# Minibinder variants against methylglyoxal synthase

The target was methylglyoxal synthase.

Target sequence: MVAFAREHVAFLKTCHIVATGTTGQMILDACPELSIRRLKSGPLGGDQQIGALISEGAIDALIFFVDPLSALPHDVDVKALTRLAIVYDIPMALNRATAKAVLRSQTT

Starting binder, the first baseline: GRPVYTFDISDPDFAREAQRVLDEAIAKGKPVVLRFLFPDGSEEYTPVRGPESKPEILRILAVLERMARNGAEDIFARWREINRGRKVIALN

The predicted pose of the binder on its target:
């Protein structure tokens, strides 16, 4: 995530970023020029906070990188957010290639 | 990195103090970050990049003052006001 944020910082500077606690802190440390709302950490309900924003139409795109080679505690959260992205028709990316395409769609 | 100045939105003087820091940063030509603490434990990090940042930051401060005064009864309306003119990207 941090490397992706650095790569796209010129566009992300024009956005408002929403991130969960640990991810948000890592992005802030690497890219202090970004406007960021830092939510609770994932274990403390940060993904549910993102879900609430999706259901209210407050999220334009969701980027949630998954590592399929790791036994992740996030698998349930990814499925829940994927369901909401489908229901509310929000662009969603699970990897860097798709995330690049998604961000490009938001530049207009 | 950049200096970070922290303001609790429950402090009745938070907006005045934030504006003072904003104006000083612009006058000195020194980029800073304004960090706002919310009662729900979330945090807002707003960069001051230069004089061009002032209109947006003053608008955000006005919204945050209304949220603090009204107890955030309409969180989503205030969220839309903060995000006006910007895409909202969730990164996780």
């Amino acid at each position: 995530m941090v490397a992706f944020a650095r790569e796209h910082v010129a566009f992300l500077k024009t956005c408002h970023i929403v991130a969960t606690g640990t991810t948000g802190q890592m992005i802030l440390d690497a890219c202090p020029e970004l406007s960021i709302r830092r939510l609770k950490s994932g274990p403390l309900g940060g993904d549910q906070q993102i879900g609430a924003l999706i259901s209210e139409g407050a999220i334009d795109a969701l980027i949630f990188f998954v590592d399929p080679l790791s036994a992740l505690p996030h698998d349930v959260d990814v499925k829940a957010l994927t369901r909401l992205a489908i229901v509310y028709d929000i662009p969603m990316a699970l990897n860097r290639a798709t995330a690049k395409a998604v961000l490009r769609s938001q530049t207009t | 990195g950049r200096p970070v100045y922290t303001f609790d939105i429950s402090d009745p003087d938070f907006a005045r103090e934030a504006q003072r820091v904003l104006d000083e940063a612009i006058a000195k030509g020194k980029p800073v970050v304004l960090r706002f603490l919310f009662p729900d434990g979330s945090e807002e990090y707003t960069p001051v990049r230069g004089p061009e940042s002032k209109p947006e930051i003053l608008r955000i401060l006005a919204v945050l003052e209304r949220m603090a005064r009204n107890g955030a009864e309409d969180i989503f309306a205030r969220w839309r006001e903060i995000n006006r003119g910007r895409k909202v990207i969730a990164l996780n």

All structures, and the effect of every change, were computed predictions rather than measurements.

## 1. N92Y

N92Y ranked about the same as the baseline and was not kept. At the end of binder strand 4, asparagine had hydrogen-bonded to target T20 and D47. Tyrosine packed against them instead, reached target L81 and preserved the backbone pairing with I63. The added packing may have offset the lost bonds.

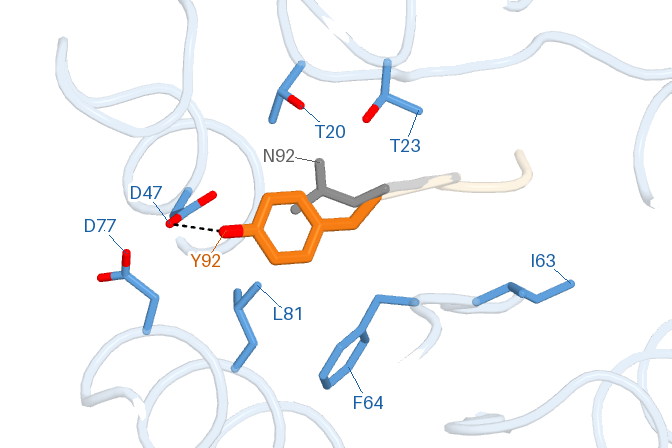
N92Y, with the old side chain in gray, the new one in orange and target residues, including T20, D47 and L81, in blue. Dashes in these pictures mark polar contacts in a single prediction; a bond that most other predictions lack is treated as absent in the text.

## 2. D40S, E43L, F76I

Together, D40S, E43L and F76I ranked far worse. Binder position 40 lost its hydrogen bond to target K40, leucine at 43 could not maintain the salt bridge to target R38, and position 76 in helix 3 no longer reached target L53. Any of these losses could have contributed.

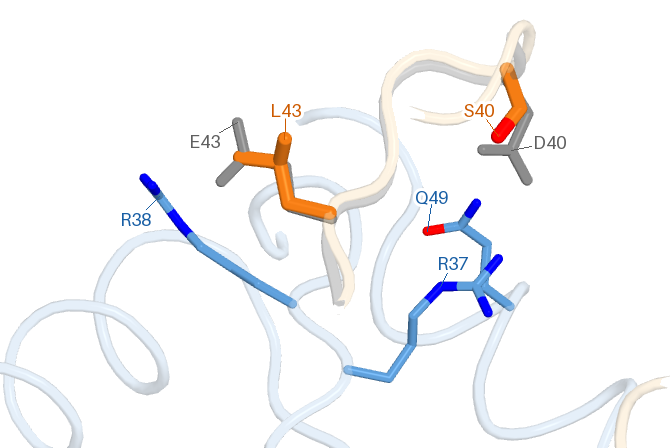
E43L and D40S near target R37, R38 and Q49.

## 3. D40Q, Y45G, W79D

The mutant carrying D40Q, Y45G and W79D ranked far below the baseline, and could not be placed reliably on the target. Binder Y45 had rested against target L28 and R38, while W79 had covered target H16, V18, R37, L53 and A58. Removing these aromatic side chains was a plausible cause, though no change was isolated.

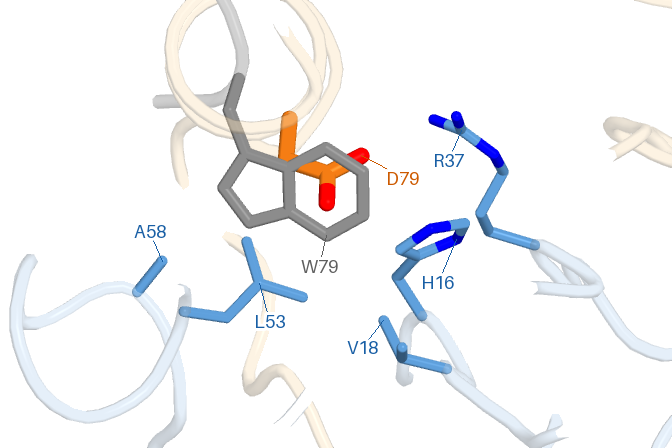
W79D among target H16, V18, R37, L53 and A58.

## 4. P47R

P47R alone was expected to hurt greatly. The proline, in binder strand 3, had nestled against target E33, L34 and S35; with arginine, the arrangement of the complex became uncertain. The site may suit a compact, rigid residue better than a long, charged one.

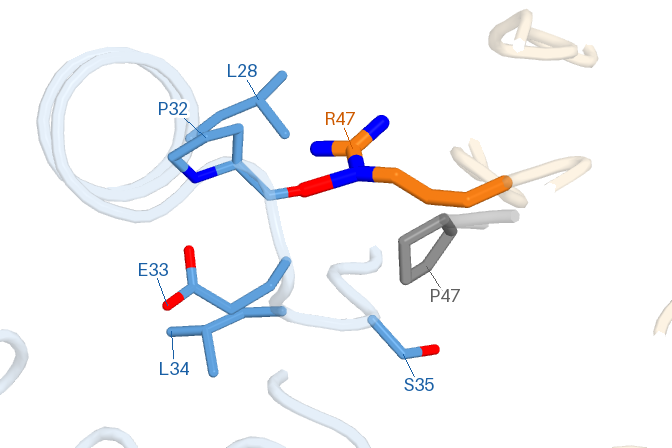
P47R beside target E33, L34 and S35.

## 5. R49W

With R49W, the design ranked worse. This binder loop arginine had hydrogen-bonded to the backbone of target K13 and E33, whereas tryptophan only leaned on E33. Arginine can donate hydrogen bonds in several directions, and losing that bridge probably caused the drop.

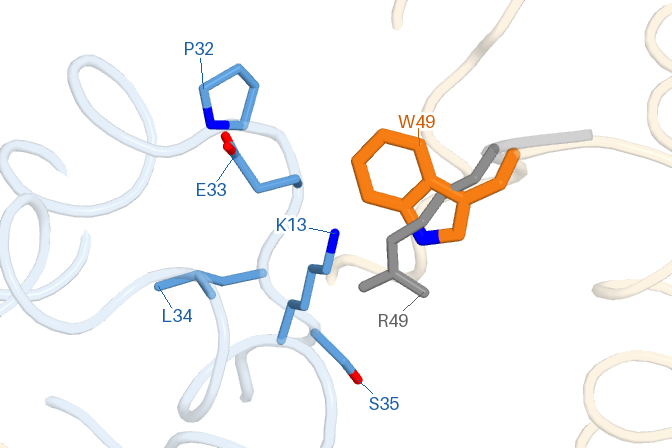
R49W near target K13 and E33.

## 6. N83D

N83D ranked far worse. In binder helix 3, asparagine had packed against and hydrogen-bonded to target H16, which aspartate only grazed. Packing elsewhere also thinned, although binder D40 gained a salt bridge to target R37. Since the side chains are similar in size, the added charge or missing amide donor was the likelier problem.

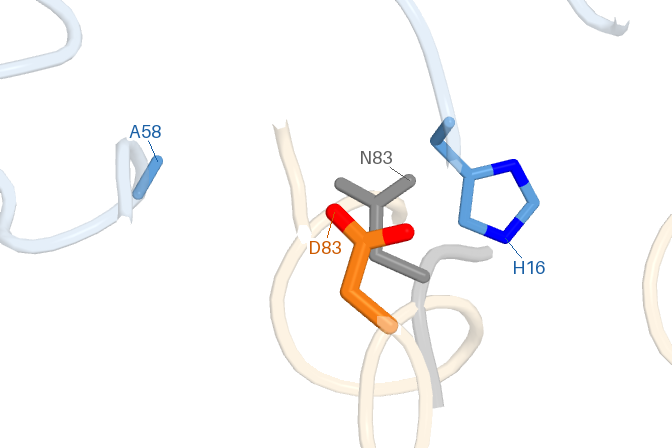
N83D with target H16 and A58.

## 7. R2D, S42R, V88I

Combining R2D, S42R and V88I was expected to hurt severely, and no dependable binding arrangement emerged. Binder R2 had touched target E33, and binder S42 had hydrogen-bonded to target R37, so both changes risked bringing like charges together. Isoleucine at 88 might also have crowded target A58 and I59. Their effects could not be separated.

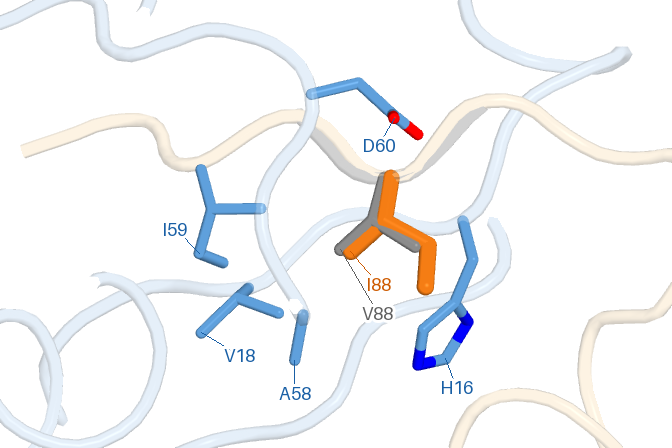
V88I next to target A58, I59 and D60.

## 8. R2F

R2F left the ranking essentially unchanged and was not adopted. Phenylalanine in this binder loop lay against target P32 and E33, as arginine had, suggesting that the contact did not need a positive charge.

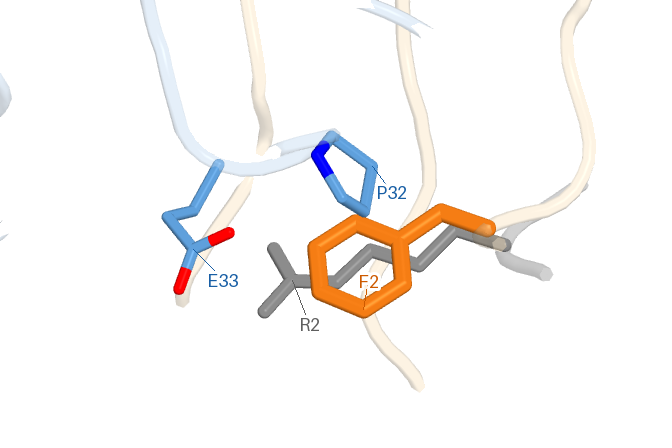
R2F beside target P32 and E33.

## 9. S42E

S42E was expected neither to help nor to hurt, so the baseline stood. On binder strand 3, the hydrogen bond to target R37 became a salt bridge, and glutamate also touched target L39 and hydrogen-bonded to Q49. Meanwhile, binder R80 lost its bond to the backbone of target E56, perhaps cancelling the gains.

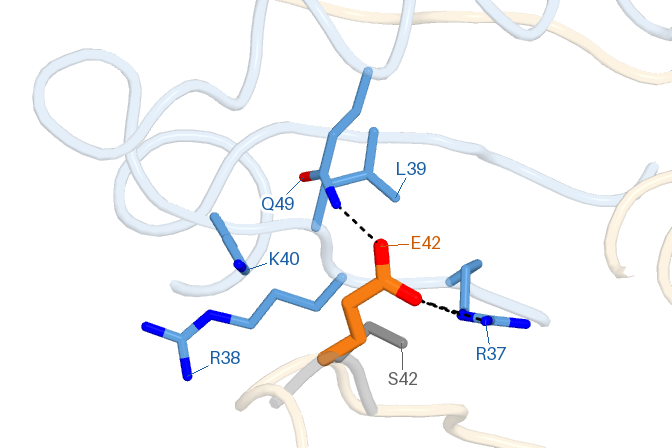
S42E with target R37, L39 and Q49.

## 10. Y45N

The Y45N mutant ranked level with the baseline and was set aside. Asparagine gave up packing against target R38, but retained the contact with L28 and the strand pairing with I36, adding a hydrogen bond to that residue's backbone. The aromatic ring thus appeared replaceable.

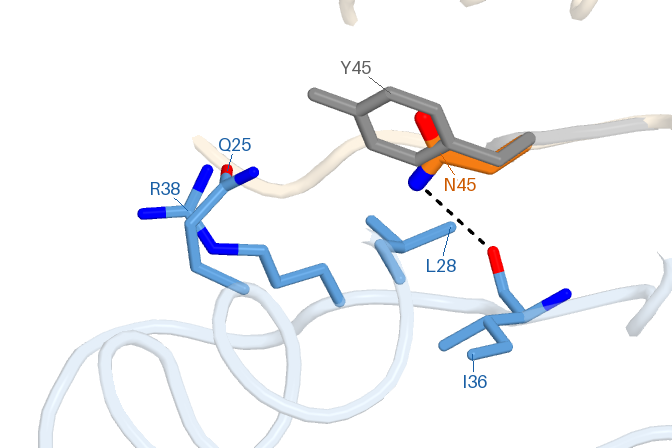
Y45N near target L28, I36 and R38.

## 11. I89R

I89R ranked far worse. This binder strand 4 position stayed paired with target H16 and V18, and its packing extended from target C15 to A61 and Q106. However, binder W79, R80 and A90 lost contacts with target L53, E56 and L62, respectively. Fitting a long, charged side chain into a fairly nonpolar site may have disturbed the wider interface.

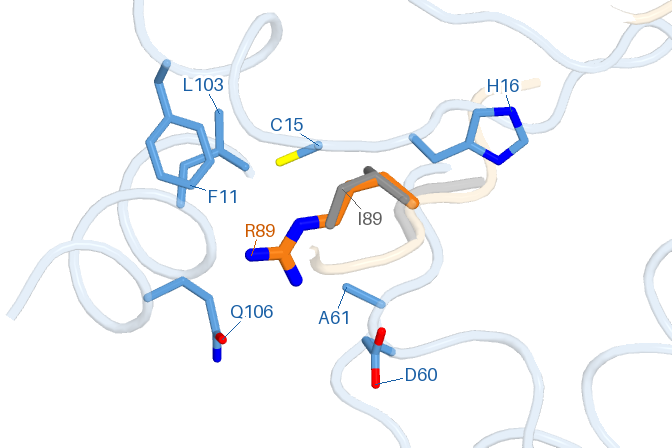
I89R among target C15, A61 and Q106.

## 12. N83S

N83S ranked better and became the baseline. Serine packed against and hydrogen-bonded to target H16 just as asparagine had, so the contacts did not explain the gain. Taken with N83D, it suggested a preference for a small, uncharged polar residue.

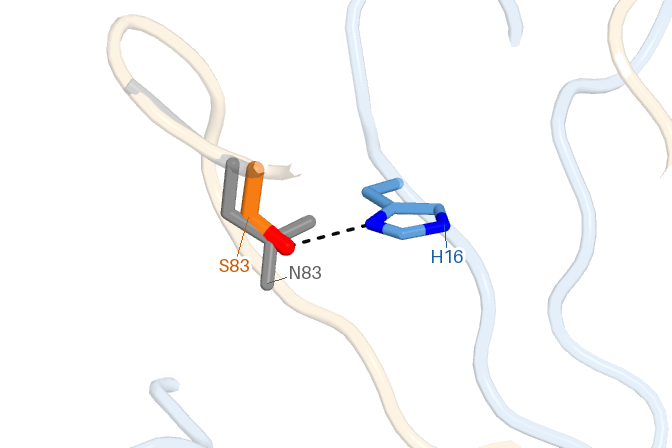
N83S beside target H16.

## 13. F38M, T46K, I89M

Adding F38M, T46K and I89M made no clear difference to the ranking, and none was kept. Binder position 38 had no consistent target contact before or after. Lysine at 46 formed hydrogen bonds to target H16 and S35, and methionine at 89 reached target A61. Binder R86 traded its bond to S35 for bonds to the backbone of target K13 and T14, so the new contacts may have largely rearranged an existing network.

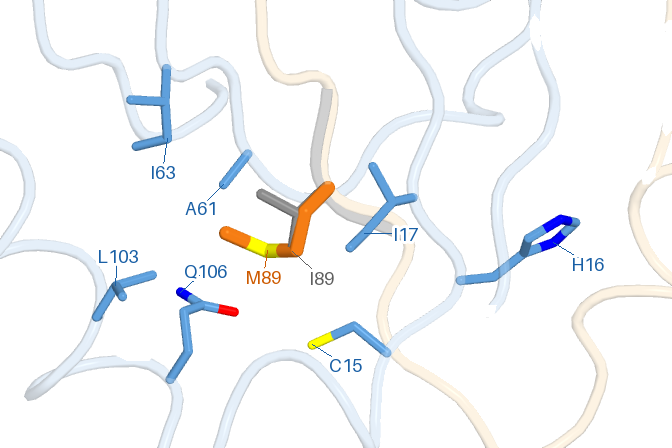
I89M with target C15, A61 and I63.

## 14. R2W, E44F, I89M

R2W, E44F and I89M together ranked on a par with the baseline, which stayed in place. Tryptophan preserved the contacts with target P32 and E33. Phenylalanine on binder strand 3 exchanged a hydrogen bond to target H16 for packing against I36, while still touching R37. Methionine again reached target A61. Polar losses and nonpolar gains may have balanced.

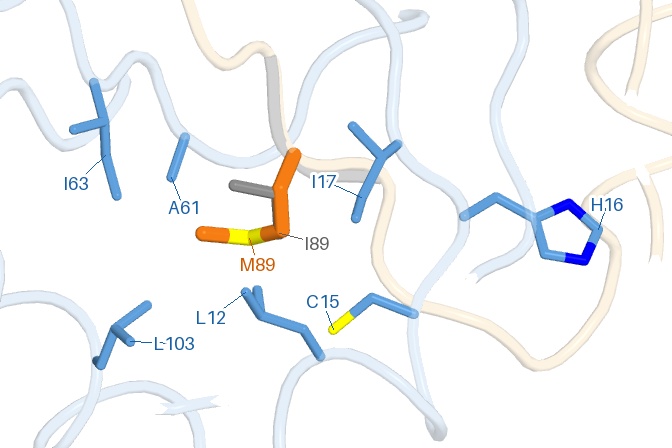
I89M near target L12, C15 and A61.

## 15. R2W, E44F, F76L

The combination of R2W, E44F and F76L was expected to help, and all three joined N83S in the baseline. Binder W2 lay against target P32 and E33, and F44 spanned target H16, I36 and R37. Leucine at 76 retained target E56 but let go of A52 and L53. Comparison with mutant 14 hinted at a role for F76L, although the two also differed at position 89.

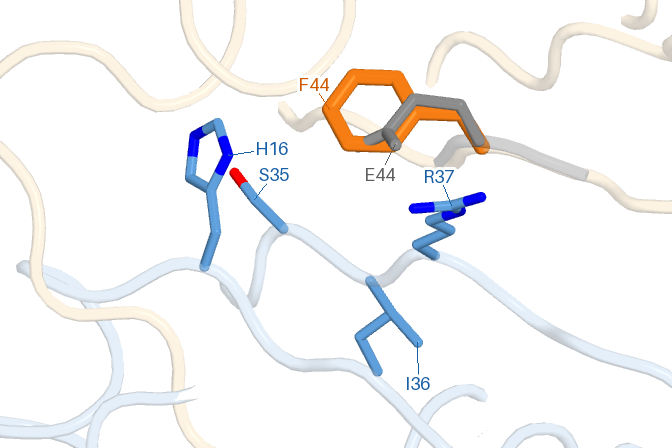
E44F alongside target H16, I36 and R37.

## 16. V33E, P47H, I82Y

With V33E, P47H and I82Y, the design ranked far worse, and its position on the target was unresolved. Binder V33 had packed against target P32, while I82 had only brushed target H16. Losing binder P47 was a reasonable suspect given P47R, but the other changes could not be excluded.

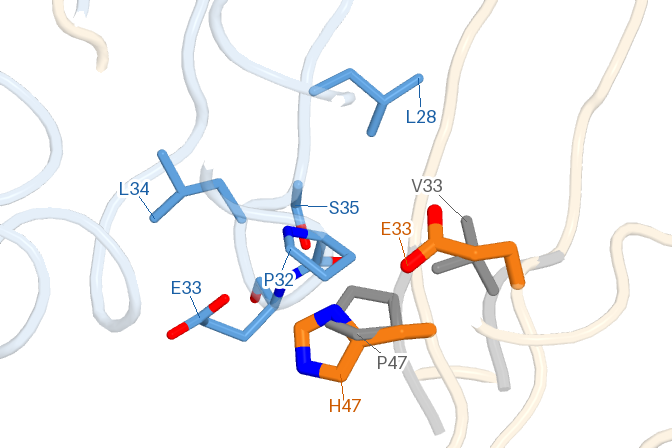
P47H and V33E near target P32, E33, L34 and S35.

## 17. I89M

On its own, I89M ranked about the same and was not carried forward. Methionine kept the contact with target C15 and the backbone pairing, and added A61. Unlike arginine, another hydrophobic side chain seemed acceptable here.

This mutant differed from mutant 14 only by F76L, yet matched a better baseline. That pointed to leucine at 76 as helpful in this background, though its reduced contacts did not show why.

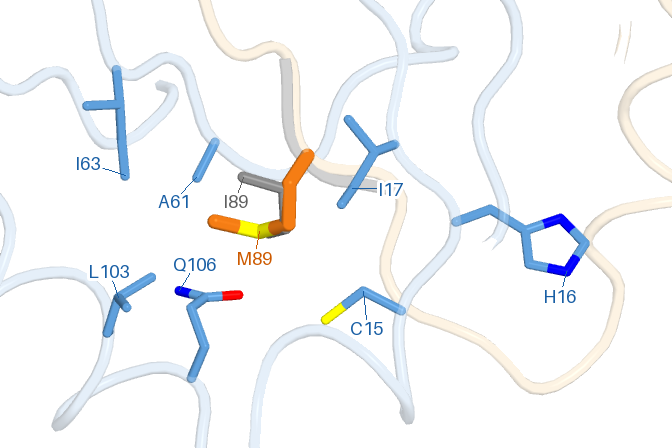
I89M beside target C15, A61 and Q106.

## The final design and what the predictions favored

The best design was mutant 15, which carried R2W, E44F, F76L and N83S and ranked far better than the start, with a confidently predicted interface.

Final sequence: GWPVYTFDISDPDFAREAQRVLDEAIAKGKPVVLRFLFPDGSEFYTPVRGPESKPEILRILAVLERMARNGAEDILARWREISRGRKVIALN

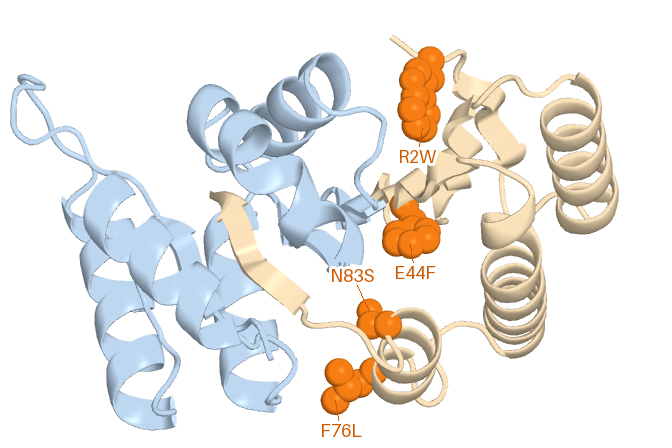
The whole final complex, with the target in pale blue, the binder in pale orange and side chains that differ from the start as orange spheres.

The modelled interface rested on backbone pairing. Binder residues 87–92 ran between target H16–V18 and D60–I63, while binder E43 and Y45 paired with target R38 and I36. Along strand 4, the predictions favored isoleucine or methionine over arginine at 89. Binder A90 and L91 supplied further hydrophobic packing but were never varied.

Elsewhere on the binder, they favored proline at 47, arginine at 49 to bridge the target backbone, and a small, neutral hydrogen-bonding residue at 83 facing target H16. Leucine at 76 was preferred in the company of aromatic residues at 2 and 44. Binder E43 and W79 seemed worth preserving, although they were only replaced alongside other changes. Positions 2, 42, 45 and 92 each tolerated a substitution without benefit.

The clearest changes to avoid were aspartate at 83, arginine at 47 or 89 and, less severely, tryptophan at 49. Extra contacts alone did not reliably improve predicted binding.